# Reading a Binder Interface: Hydrogenase Maturation Protease

The target is a hydrogenase maturation protease from Methanomicrobiaceae, and the binder is a 64-residue miniprotein. Both are numbered sequentially along the chains shown here.

Target: MTEKRCLNTGKKCIRVIGCGNLLMGNDSAGLRVLDILEKSCSGLELIEGGTGGIGLLPLIEGADLVIIADAMTGICKNPGDIRIFAETPPYKPSRMSFQDIGVAEVIDIARELNPGTEIIAVGIEAGTIAEYSDKIDPGVMEGVRNASILIMDVVDEKDN

Starting binder: SLAERVERALAATLRYLLRKGYILPENEPEYAPIYRAKLRRAYGLFEEERRTSKSKRIIFNPDQ

Structure prediction before any mutation:
Amino acid sequence: MTEKRCLNTGKKCIRVIGCGNLLMGNDSAGLRVLDILEKSCSGLELIEGGTGGIGLLPLIEGADLVIIADAMTGICKNPGDIRIFAETPPYKPSRMSFQDIGVAEVIDIARELNPGTEIIAVGIEAGTIAEYSDKIDPGVMEGVRNASILIMDVVDEKDN
Amino acid sequence: SLAERVERALAATLRYLLRKGYILPENEPEYAPIYRAKLRRAYGLFEEERRTSKSKRIIFNPDQ
């Protein structure tokens, strides 16, 4: 299998935030994207963003491009499918708890705060998430690889 | 400054929540300190981590 490589020459500040939990099975997908990018790319700021939420806001500042990789459920038909949230994030029903601000809400707030920063969310469909497992389903892992390739393509495009 | 960045982020967050109807204007005094504390922790942690870290991969967990 041919591995893709990429380089950000530093003309732009590009930050990739991977969210999730390595001990929650398919919920580790965003962190595994970082594993691939760490080995395959240079010049990126790679950040493990924990649970996400409002705490992600400082991570948006000062970057030209921020890419958020995260496992999501119900965004696609099959585990491992990828959905990009660059223009119109999925509508979410009204929330009863404001402590659980999601990726879509963070993006909306961040765009108001940082209009000069491009923000892209790459969602990886996780299907069923197994509790307390360090194993990721093969189909979701293929999604991780595909999301990583997509991110590397975006980095190559923006570096020019 | 850090404090100015936190207050701008707080203002944007509260505006968003009010616009969406997730909170009411009379509830803002109750929620504002909670979100301010979360944002102060997150902004402070990232500022310190960026200043002191030499790793290309940063572990950022402001809720701990």

Every structure and every outcome below comes from computer prediction; nothing has been measured in the lab.

The target site has three parts. One is an exposed strand, Leu46 to Glu48, with Asp35 and Glu38 nearby. Next to it is a nonpolar patch formed by Ile54, Gly55, Leu57, Pro58 and Leu59. The third is an acidic helical stretch with Glu105, Asp108, Ile109, Glu112 and Leu113, near the loop residue Phe98.

In the starting model, the binder's C-terminal strand (Arg57 to Phe60) pairs with the target strand. Its second helix places Ala42, Tyr43 and Phe46 on the nonpolar patch, and its first helix places Arg15 and Tyr16 by the acidic stretch. Each mutant below is compared with the best design so far.

## Mutant 1: Y31G, A42Q, I59F

Q: Does the variant carrying Y31G and A42Q in helix 2 and I59F in the C-terminal strand represent an improvement in predicted binding to the target?

A: No, a large predicted regression, so the starting design stays. Binder Tyr31 rests on target Phe98, and Gly31 has no side chain to do so. Binder Ala42 sits against target Gly55 and Pro58, a contact Gln42 loses. Phe59 still touches target Glu48, as Ile59 did. Losing an aromatic partner for Phe98 probably hurts, but the three mutations are not separated.

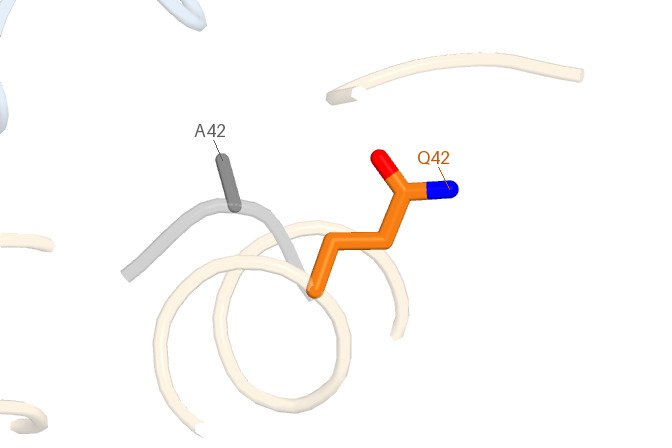
Close-up of A42Q, old side chain gray and new one orange, with the old binder laid onto the new pose; target residues would be blue, but none is close enough to be drawn. Only one of the repeated predictions is pictured each time, with dashes for its possible hydrogen bonds; the text goes by what most predictions agree on, which may be fewer bonds.

## Mutant 2: D63T

Q: Does D63T, in the binder's C-terminal tail, compromise predicted recognition of the target?

A: No, recognition is predicted to be unaffected, and the starting design is kept. Neither Asp63 nor Thr63 makes a lasting contact with the target in these models, so the small change in size and charge probably has little to act on.

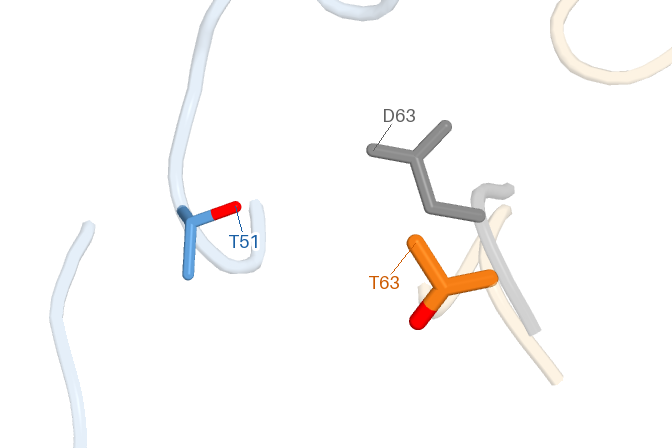
Close-up of D63T, with target Thr51 drawn.

## Mutant 3: R8L, Y43Q, F46Y

Q: We are trying to decide which designs to keep, so should the variant with R8L in helix 1 and Y43Q and F46Y in helix 2 bind the target worse than the best design so far?

A: Yes, it is predicted to bind worse, and it is set aside. Binder Tyr43 lies against target Leu57, Pro58 and Glu61 and hydrogen-bonds to Glu61; Gln43 keeps only Pro58. Tyr46 holds most of Phe46's nonpolar contacts but loses target Arg15. Position 8 has only a glancing contact with target Leu113 before and after. The missing aromatic ring at 43 may matter most, though the mutations came together.

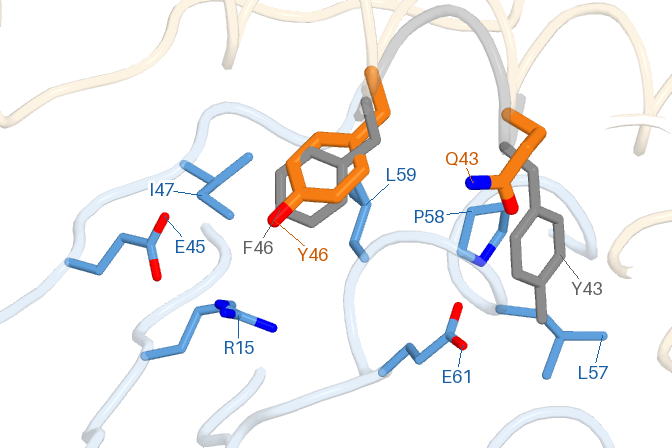
Close-up of Y43Q and F46Y, with target Arg15, Glu45, Ile47, Leu57, Pro58, Leu59 and Glu61 drawn.

## Mutant 4: F60L

Q: Label the F60L variant, changed in the C-terminal strand, as gain, loss or neutral with respect to predicted binding.

A: Neutral, by prediction; the starting design remains the best. Binder Phe60 touches target Leu59 and forms a backbone hydrogen bond with target Glu48. Leu60 loses the first contact but keeps the second. Leu is still nonpolar, and the strand pairing does not depend on the side chain's identity, which probably explains the tolerance.

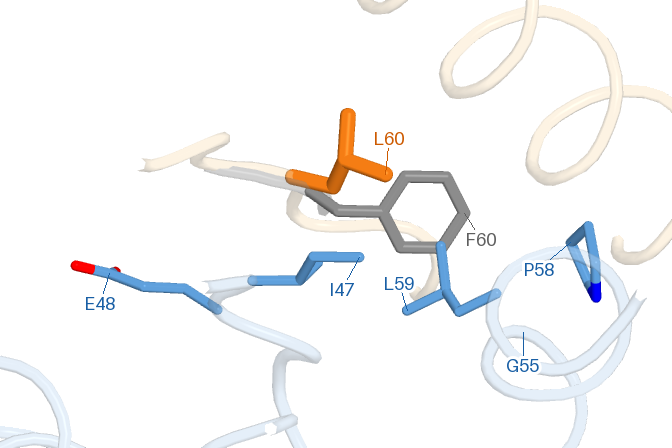
Close-up of F60L, with target Ile47, Glu48, Gly55, Pro58 and Leu59 drawn.

## Mutant 5: I58A

Q: Suppose I58A were introduced into the binder's C-terminal strand. What would happen to its predicted binding?

A: Probably little change at all, so the mutation is not carried forward. Binder Ile58 reaches target Ile47 with its side chain, and Ala58 is too short to do the same. The backbone hydrogen bonds with target Leu46 and Glu48 survive, and these likely matter more here than the lost side-chain contact.

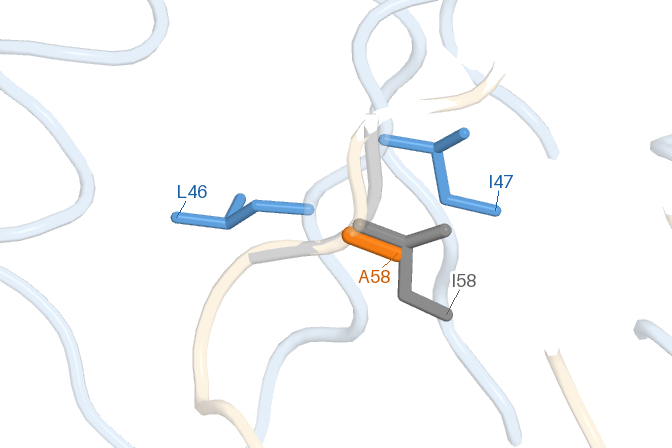
Close-up of I58A, with target Leu46 and Ile47 drawn.

## Mutant 6: Y22H

Q: Does the Y22H variant, changed in the loop between the helices, represent an improvement in predicted binding to the target?

A: No; binding is predicted to be neither better nor worse, and Tyr22 stays. It only grazes target Phe98 and Glu105, and His22 grazes Glu105 alone. With so little contact at stake, a small effect is unsurprising.

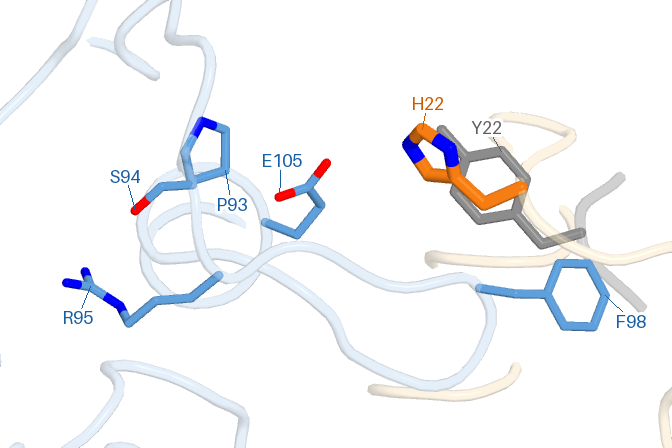
Close-up of Y22H, with target Pro93, Ser94, Arg95, Phe98 and Glu105 drawn.

## Mutant 7: A12V, Y22M, I59V

Q: Do A12V in helix 1, Y22M in the loop and I59V in the C-terminal strand together compromise predicted recognition of the target?

A: No, recognition is predicted to improve, and all three mutations are carried forward in the new best design. Binder Ala12 touches target Leu113; Val12 touches Leu113 and Glu112. Met22 settles against target Glu105, which Tyr22 only grazed. Val59 keeps Ile59's contact with target Glu48. Elsewhere, binder Arg8 gains a hydrogen bond to the backbone of target Leu113, while binder Arg50 loses its salt bridge with target Glu45. Fuller nonpolar contact at 12 may contribute, but no single mutation can be credited.

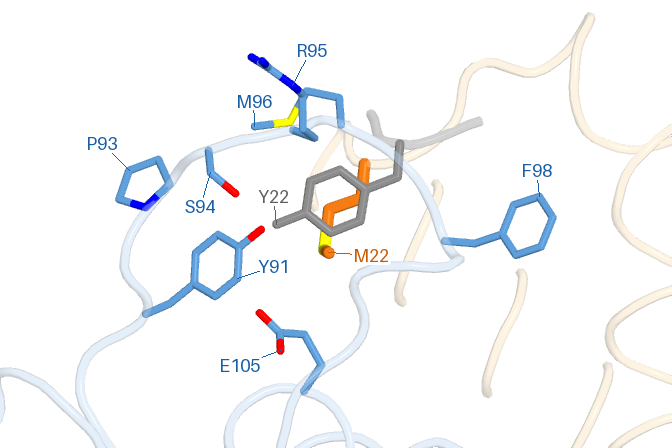
Close-up of Y22M, with target Tyr91, Pro93, Ser94, Arg95, Met96, Phe98 and Glu105 drawn.

## Mutant 8: V12F, Y43H, F46D

Q: We are trying to decide which designs to keep, so should the variant with V12F in helix 1 and Y43H and F46D in helix 2 bind the target worse than the best design so far?

A: Yes, it is predicted to be far worse, and it is dropped. The model gives no trustworthy placement, so new contacts cannot be read. Before the change, binder Val12 meets target Glu112 and Leu113, Tyr43 meets Leu57, Pro58 and Glu61, and Phe46 meets Ile47, Pro58 and Leu59. A charged Asp46 is a poor match for that last, nonpolar group, a likely but unisolated cause.

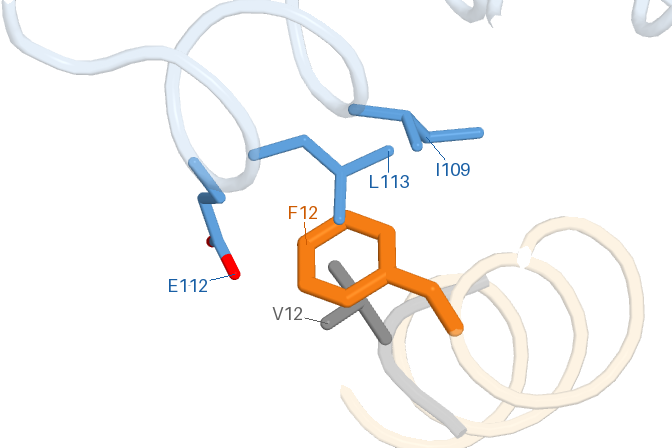
Close-up of V12F, with target Ile109, Glu112 and Leu113 drawn.

## Mutant 9: M22Y, I34V, A42S

Q: Label the variant with M22Y in the loop and I34V and A42S in helix 2 as gain, loss or neutral with respect to predicted binding.

A: Neutral, by prediction, so the best design is unchanged. Binder Tyr22 contacts target Glu105 as Met22 does, and Ser42 keeps Ala42's contacts with target Gly55 and Pro58. Val34 loses Ile34's contact with target Phe98. All three replacements are modest in size, which probably lets the interface absorb them.

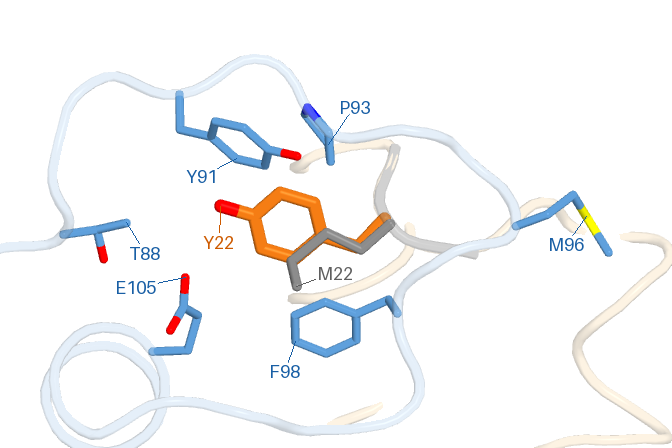
Close-up of M22Y, with target Thr88, Tyr91, Pro93, Met96, Phe98 and Glu105 drawn.

## Mutant 10: R19Y, F46Y, K56Y

Q: Suppose R19Y in helix 1, F46Y in helix 2 and K56Y in the loop before the strand were introduced into the binder. What would happen to its predicted binding?

A: It would probably weaken greatly, and the mutant is discarded. No reliable pose emerges, so only the old contacts can be discussed. Binder Arg19 forms a salt bridge with target Glu112. Lys56 lies on target Glu38 and hydrogen-bonds to the backbone of Glu38 and Cys41. Phe46 covers target Ile47, Pro58 and Leu59. Removing two positive charges beside acidic target residues is a plausible cause, though untested separately.

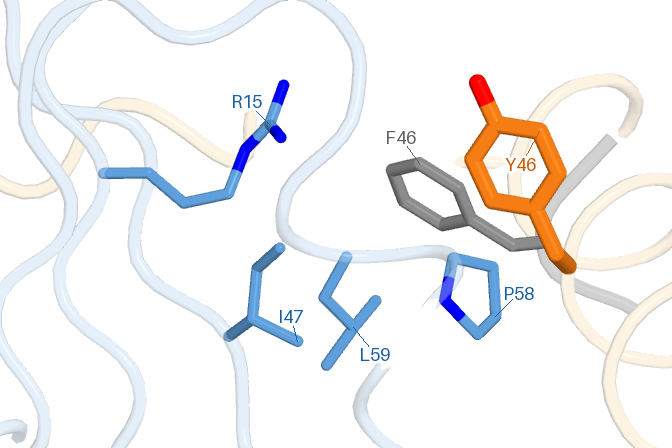
Close-up of F46Y, with the variant laid onto the earlier design's pose and target Arg15, Ile47, Pro58 and Leu59 drawn.

## Mutant 11: R15L, R57I, D63S

Q: Does the variant with R15L in helix 1, R57I in the C-terminal strand and D63S in the tail represent an improvement in predicted binding to the target?

A: No, a large predicted regression; the best design stands. Again the model settles on no dependable pose. Before the change, binder Arg15 pairs with target Glu112, Arg57 forms salt bridges with target Asp35, Glu38 and Glu48, and Asp63 hydrogen-bonds to target Thr51. Leu and Ile cannot replace the arginines' charge, which likely costs binding, although the shares are unknown.

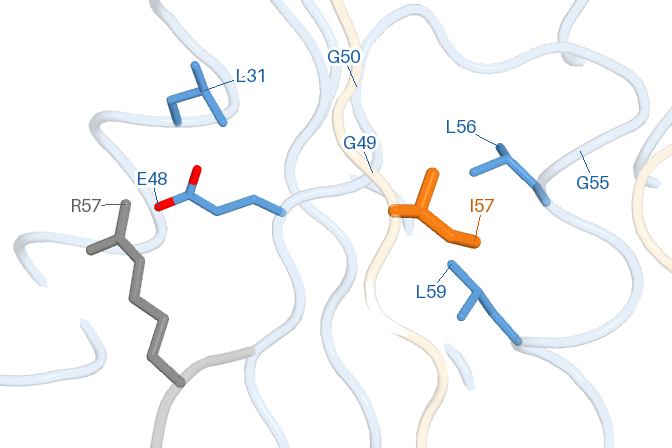
Close-up of R57I, with the variant laid onto the earlier design's pose and target Leu31, Glu48, Gly49, Gly50, Gly55, Leu56 and Leu59 drawn.

## Mutant 12: M22F, F46Y, K54G

Q: Do M22F in the loop between the helices, F46Y in helix 2 and K54G in the loop before the strand compromise predicted recognition of the target?

A: No, recognition is predicted to be unaffected, and none of the three is adopted. Binder Phe22 keeps Met22's contact with target Glu105 and adds Met96. Tyr46 keeps Phe46's contacts with target Ile47, Pro58 and Leu59. Position 54 touches nothing on the target either way. Tyr46 is still a large aromatic, which probably accounts for its fit.

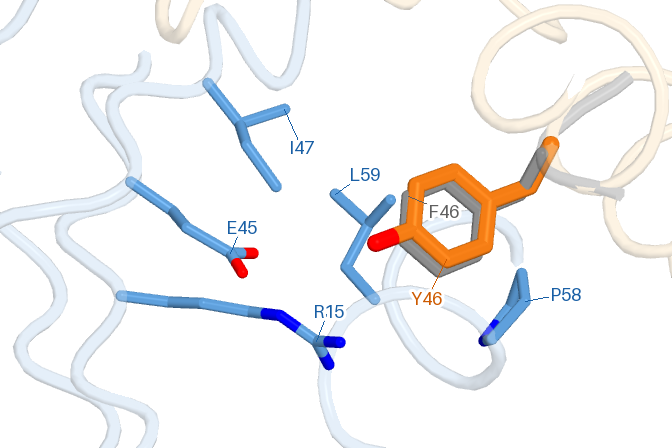
Close-up of F46Y, with target Arg15, Glu45, Ile47, Pro58 and Leu59 drawn.

## Mutant 13: P33R

Q: We are trying to decide which designs to keep, so should the P33R variant, changed in helix 2, bind the target worse than the best design so far?

A: No, it is predicted to bind better, and P33R is carried forward. Yet neither Pro33 nor Arg33 touches the target. Elsewhere, binder Tyr35 gains target Gln99 and Arg50 regains its salt bridge with target Glu45, while binder Pro62 loses target Gly55. These shifts do not clearly explain the gain; an added positive charge facing an acidic target may help at a distance.

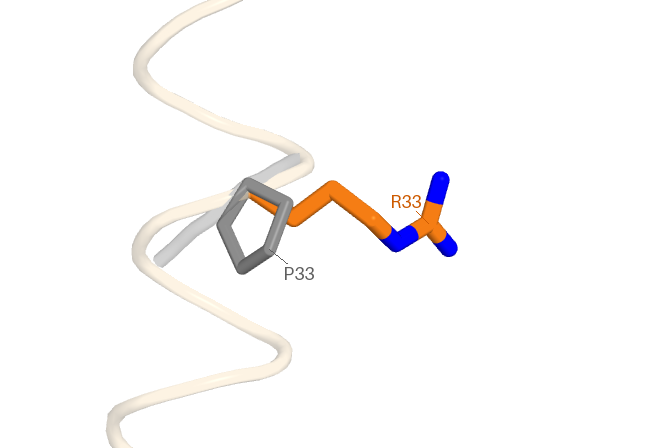
Close-up of P33R, with no target residue close enough to be drawn.

## Mutant 14: Y43F

Q: Label the Y43F variant, changed in helix 2, as gain, loss or neutral with respect to predicted binding.

A: Neutral, by prediction, so Tyr43 is retained. Phe43 loses the hydrogen bond to target Glu61 but still lies against target Pro58 and Glu61. The aromatic ring probably does more here than the hydroxyl.

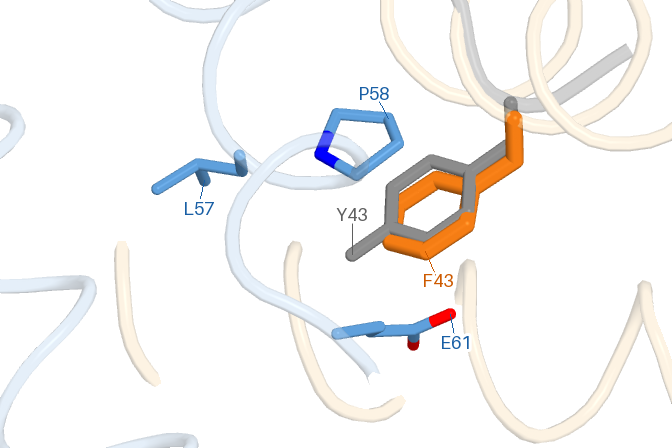
Close-up of Y43F, with target Leu57, Pro58 and Glu61 drawn.

## Mutant 15: A9F, Y16H, F60Q

Q: Suppose A9F and Y16H in helix 1 and F60Q in the C-terminal strand were introduced into the binder. What would happen to its predicted binding?

A: It would probably weaken greatly, and the mutant is rejected. Binder Phe9 gains contacts with target Leu57, Pro58, Glu61 and Leu113, where Ala9 had only slight ones. His16 keeps target Asp108 and Ile109 but loses Glu105 and Tyr16's hydrogen bond to Asp108. Gln60 loses both the backbone hydrogen bond with target Glu48 and the contact with target Leu59. A polar side chain at 60 may be one cause, but the three are not separated.

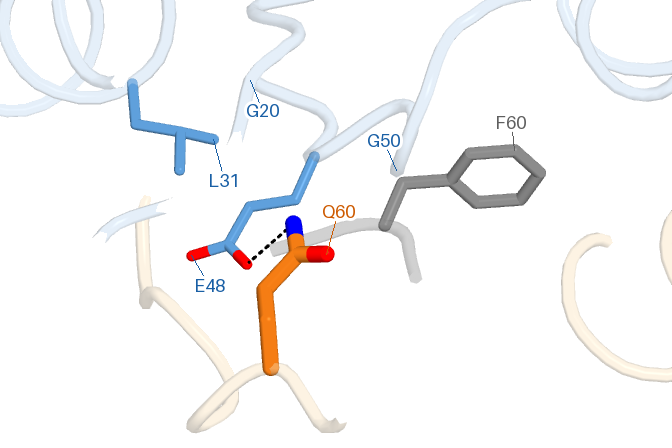
Close-up of F60Q, with the old binder laid onto the new pose and target Gly20, Leu31, Glu48 and Gly50 drawn.

## Mutant 16: Y43F, F46Y, D63E

Q: Does the variant with Y43F and F46Y in helix 2 and D63E in the tail represent an improvement in predicted binding to the target?

A: No; binding is predicted to be neither better nor worse, and the best design is kept. Binder Phe43 still meets target Pro58 and Glu61 without the hydrogen bond, and Tyr46 still meets target Ile47, Pro58 and Leu59. Asp63 sits near target Asp100, an unfavorable pairing of like charges, whereas Glu63 makes no contact. Both helix positions stay aromatic, which probably preserves the fit.

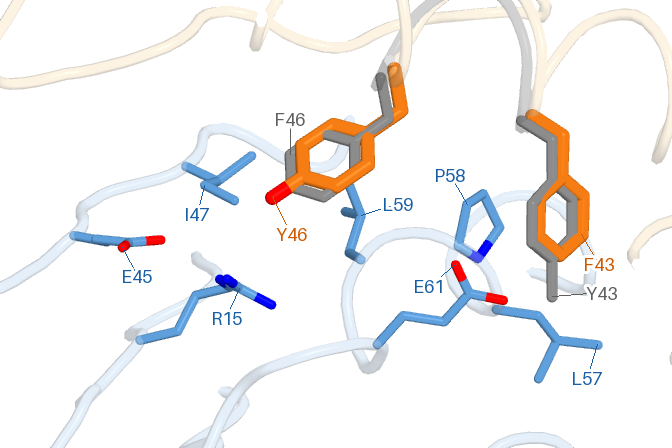
Close-up of Y43F and F46Y, with target Arg15, Glu45, Ile47, Leu57, Pro58, Leu59 and Glu61 drawn.

## Mutant 17: E47D

Q: Does E47D, in helix 2, compromise predicted recognition of the target?

A: No, recognition is predicted to be unaffected, and Glu47 stays. Neither side chain touches the target, and both carry the same negative charge. A few contacts shift elsewhere, including loss of the hydrogen bond from binder Tyr43 to target Glu61, without a predicted cost.

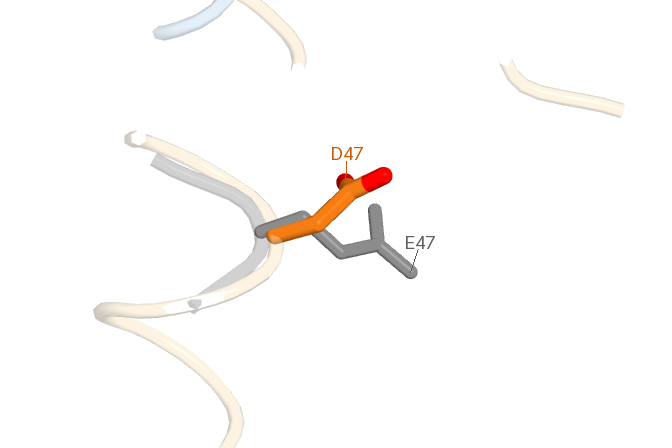
Close-up of E47D, with no target residue close enough to be drawn.

## The best design and what the target wants

The best design overall is the starting binder with A12V, Y22M, I59V and P33R, and it is predicted to bind better than the start.

Final binder: SLAERVERALAVTLRYLLRKGMILPENEPEYARIYRAKLRRAYGLFEEERRTSKSKRIVFNPDQ

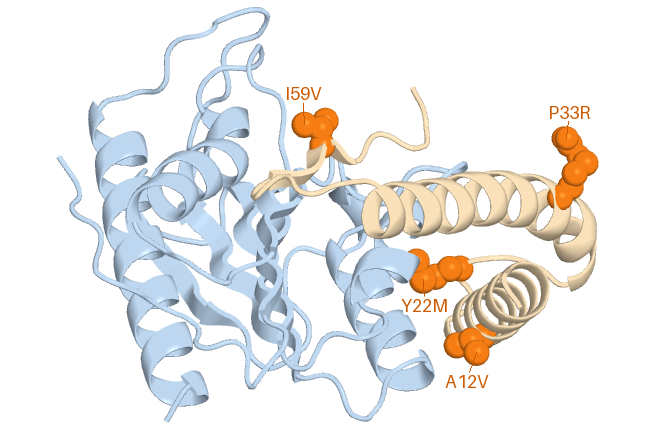
The whole final complex, with the target pale blue, the binder pale orange and the side chains that differ from the start shown as orange spheres.

The predictions favor a binder that answers each part of the site in kind. Against target Pro58 and its nonpolar neighbors, they favor aromatic residues at binder positions 43 and 46: Phe and Tyr are both tolerated, while the sets containing Gln43, or His43 with Asp46, fare worse. A small residue suits position 42, where Ser passes within a neutral set and Gln appears in a poor one.

Along the target strand, backbone pairing seems to matter more than exact side chains. Ala58 and Leu60 are each tolerated alone, but Gln60 appears in a much weaker set that also loses pairing.

Near the target's acidic residues, the models favor keeping positive charge at binder positions 15, 19, 56 and 57. The sets that remove these charges do badly, though no position was tested alone. Val12 belongs to an improved set, and position 22 accepts several side chains. Arg33 helps by itself, for reasons the contacts leave open.

What to avoid, on these predictions, is a charge buried in the nonpolar patch, loss of the arginines and lysine facing acidic residues, and several risky changes at once, which hide the cause of any failure.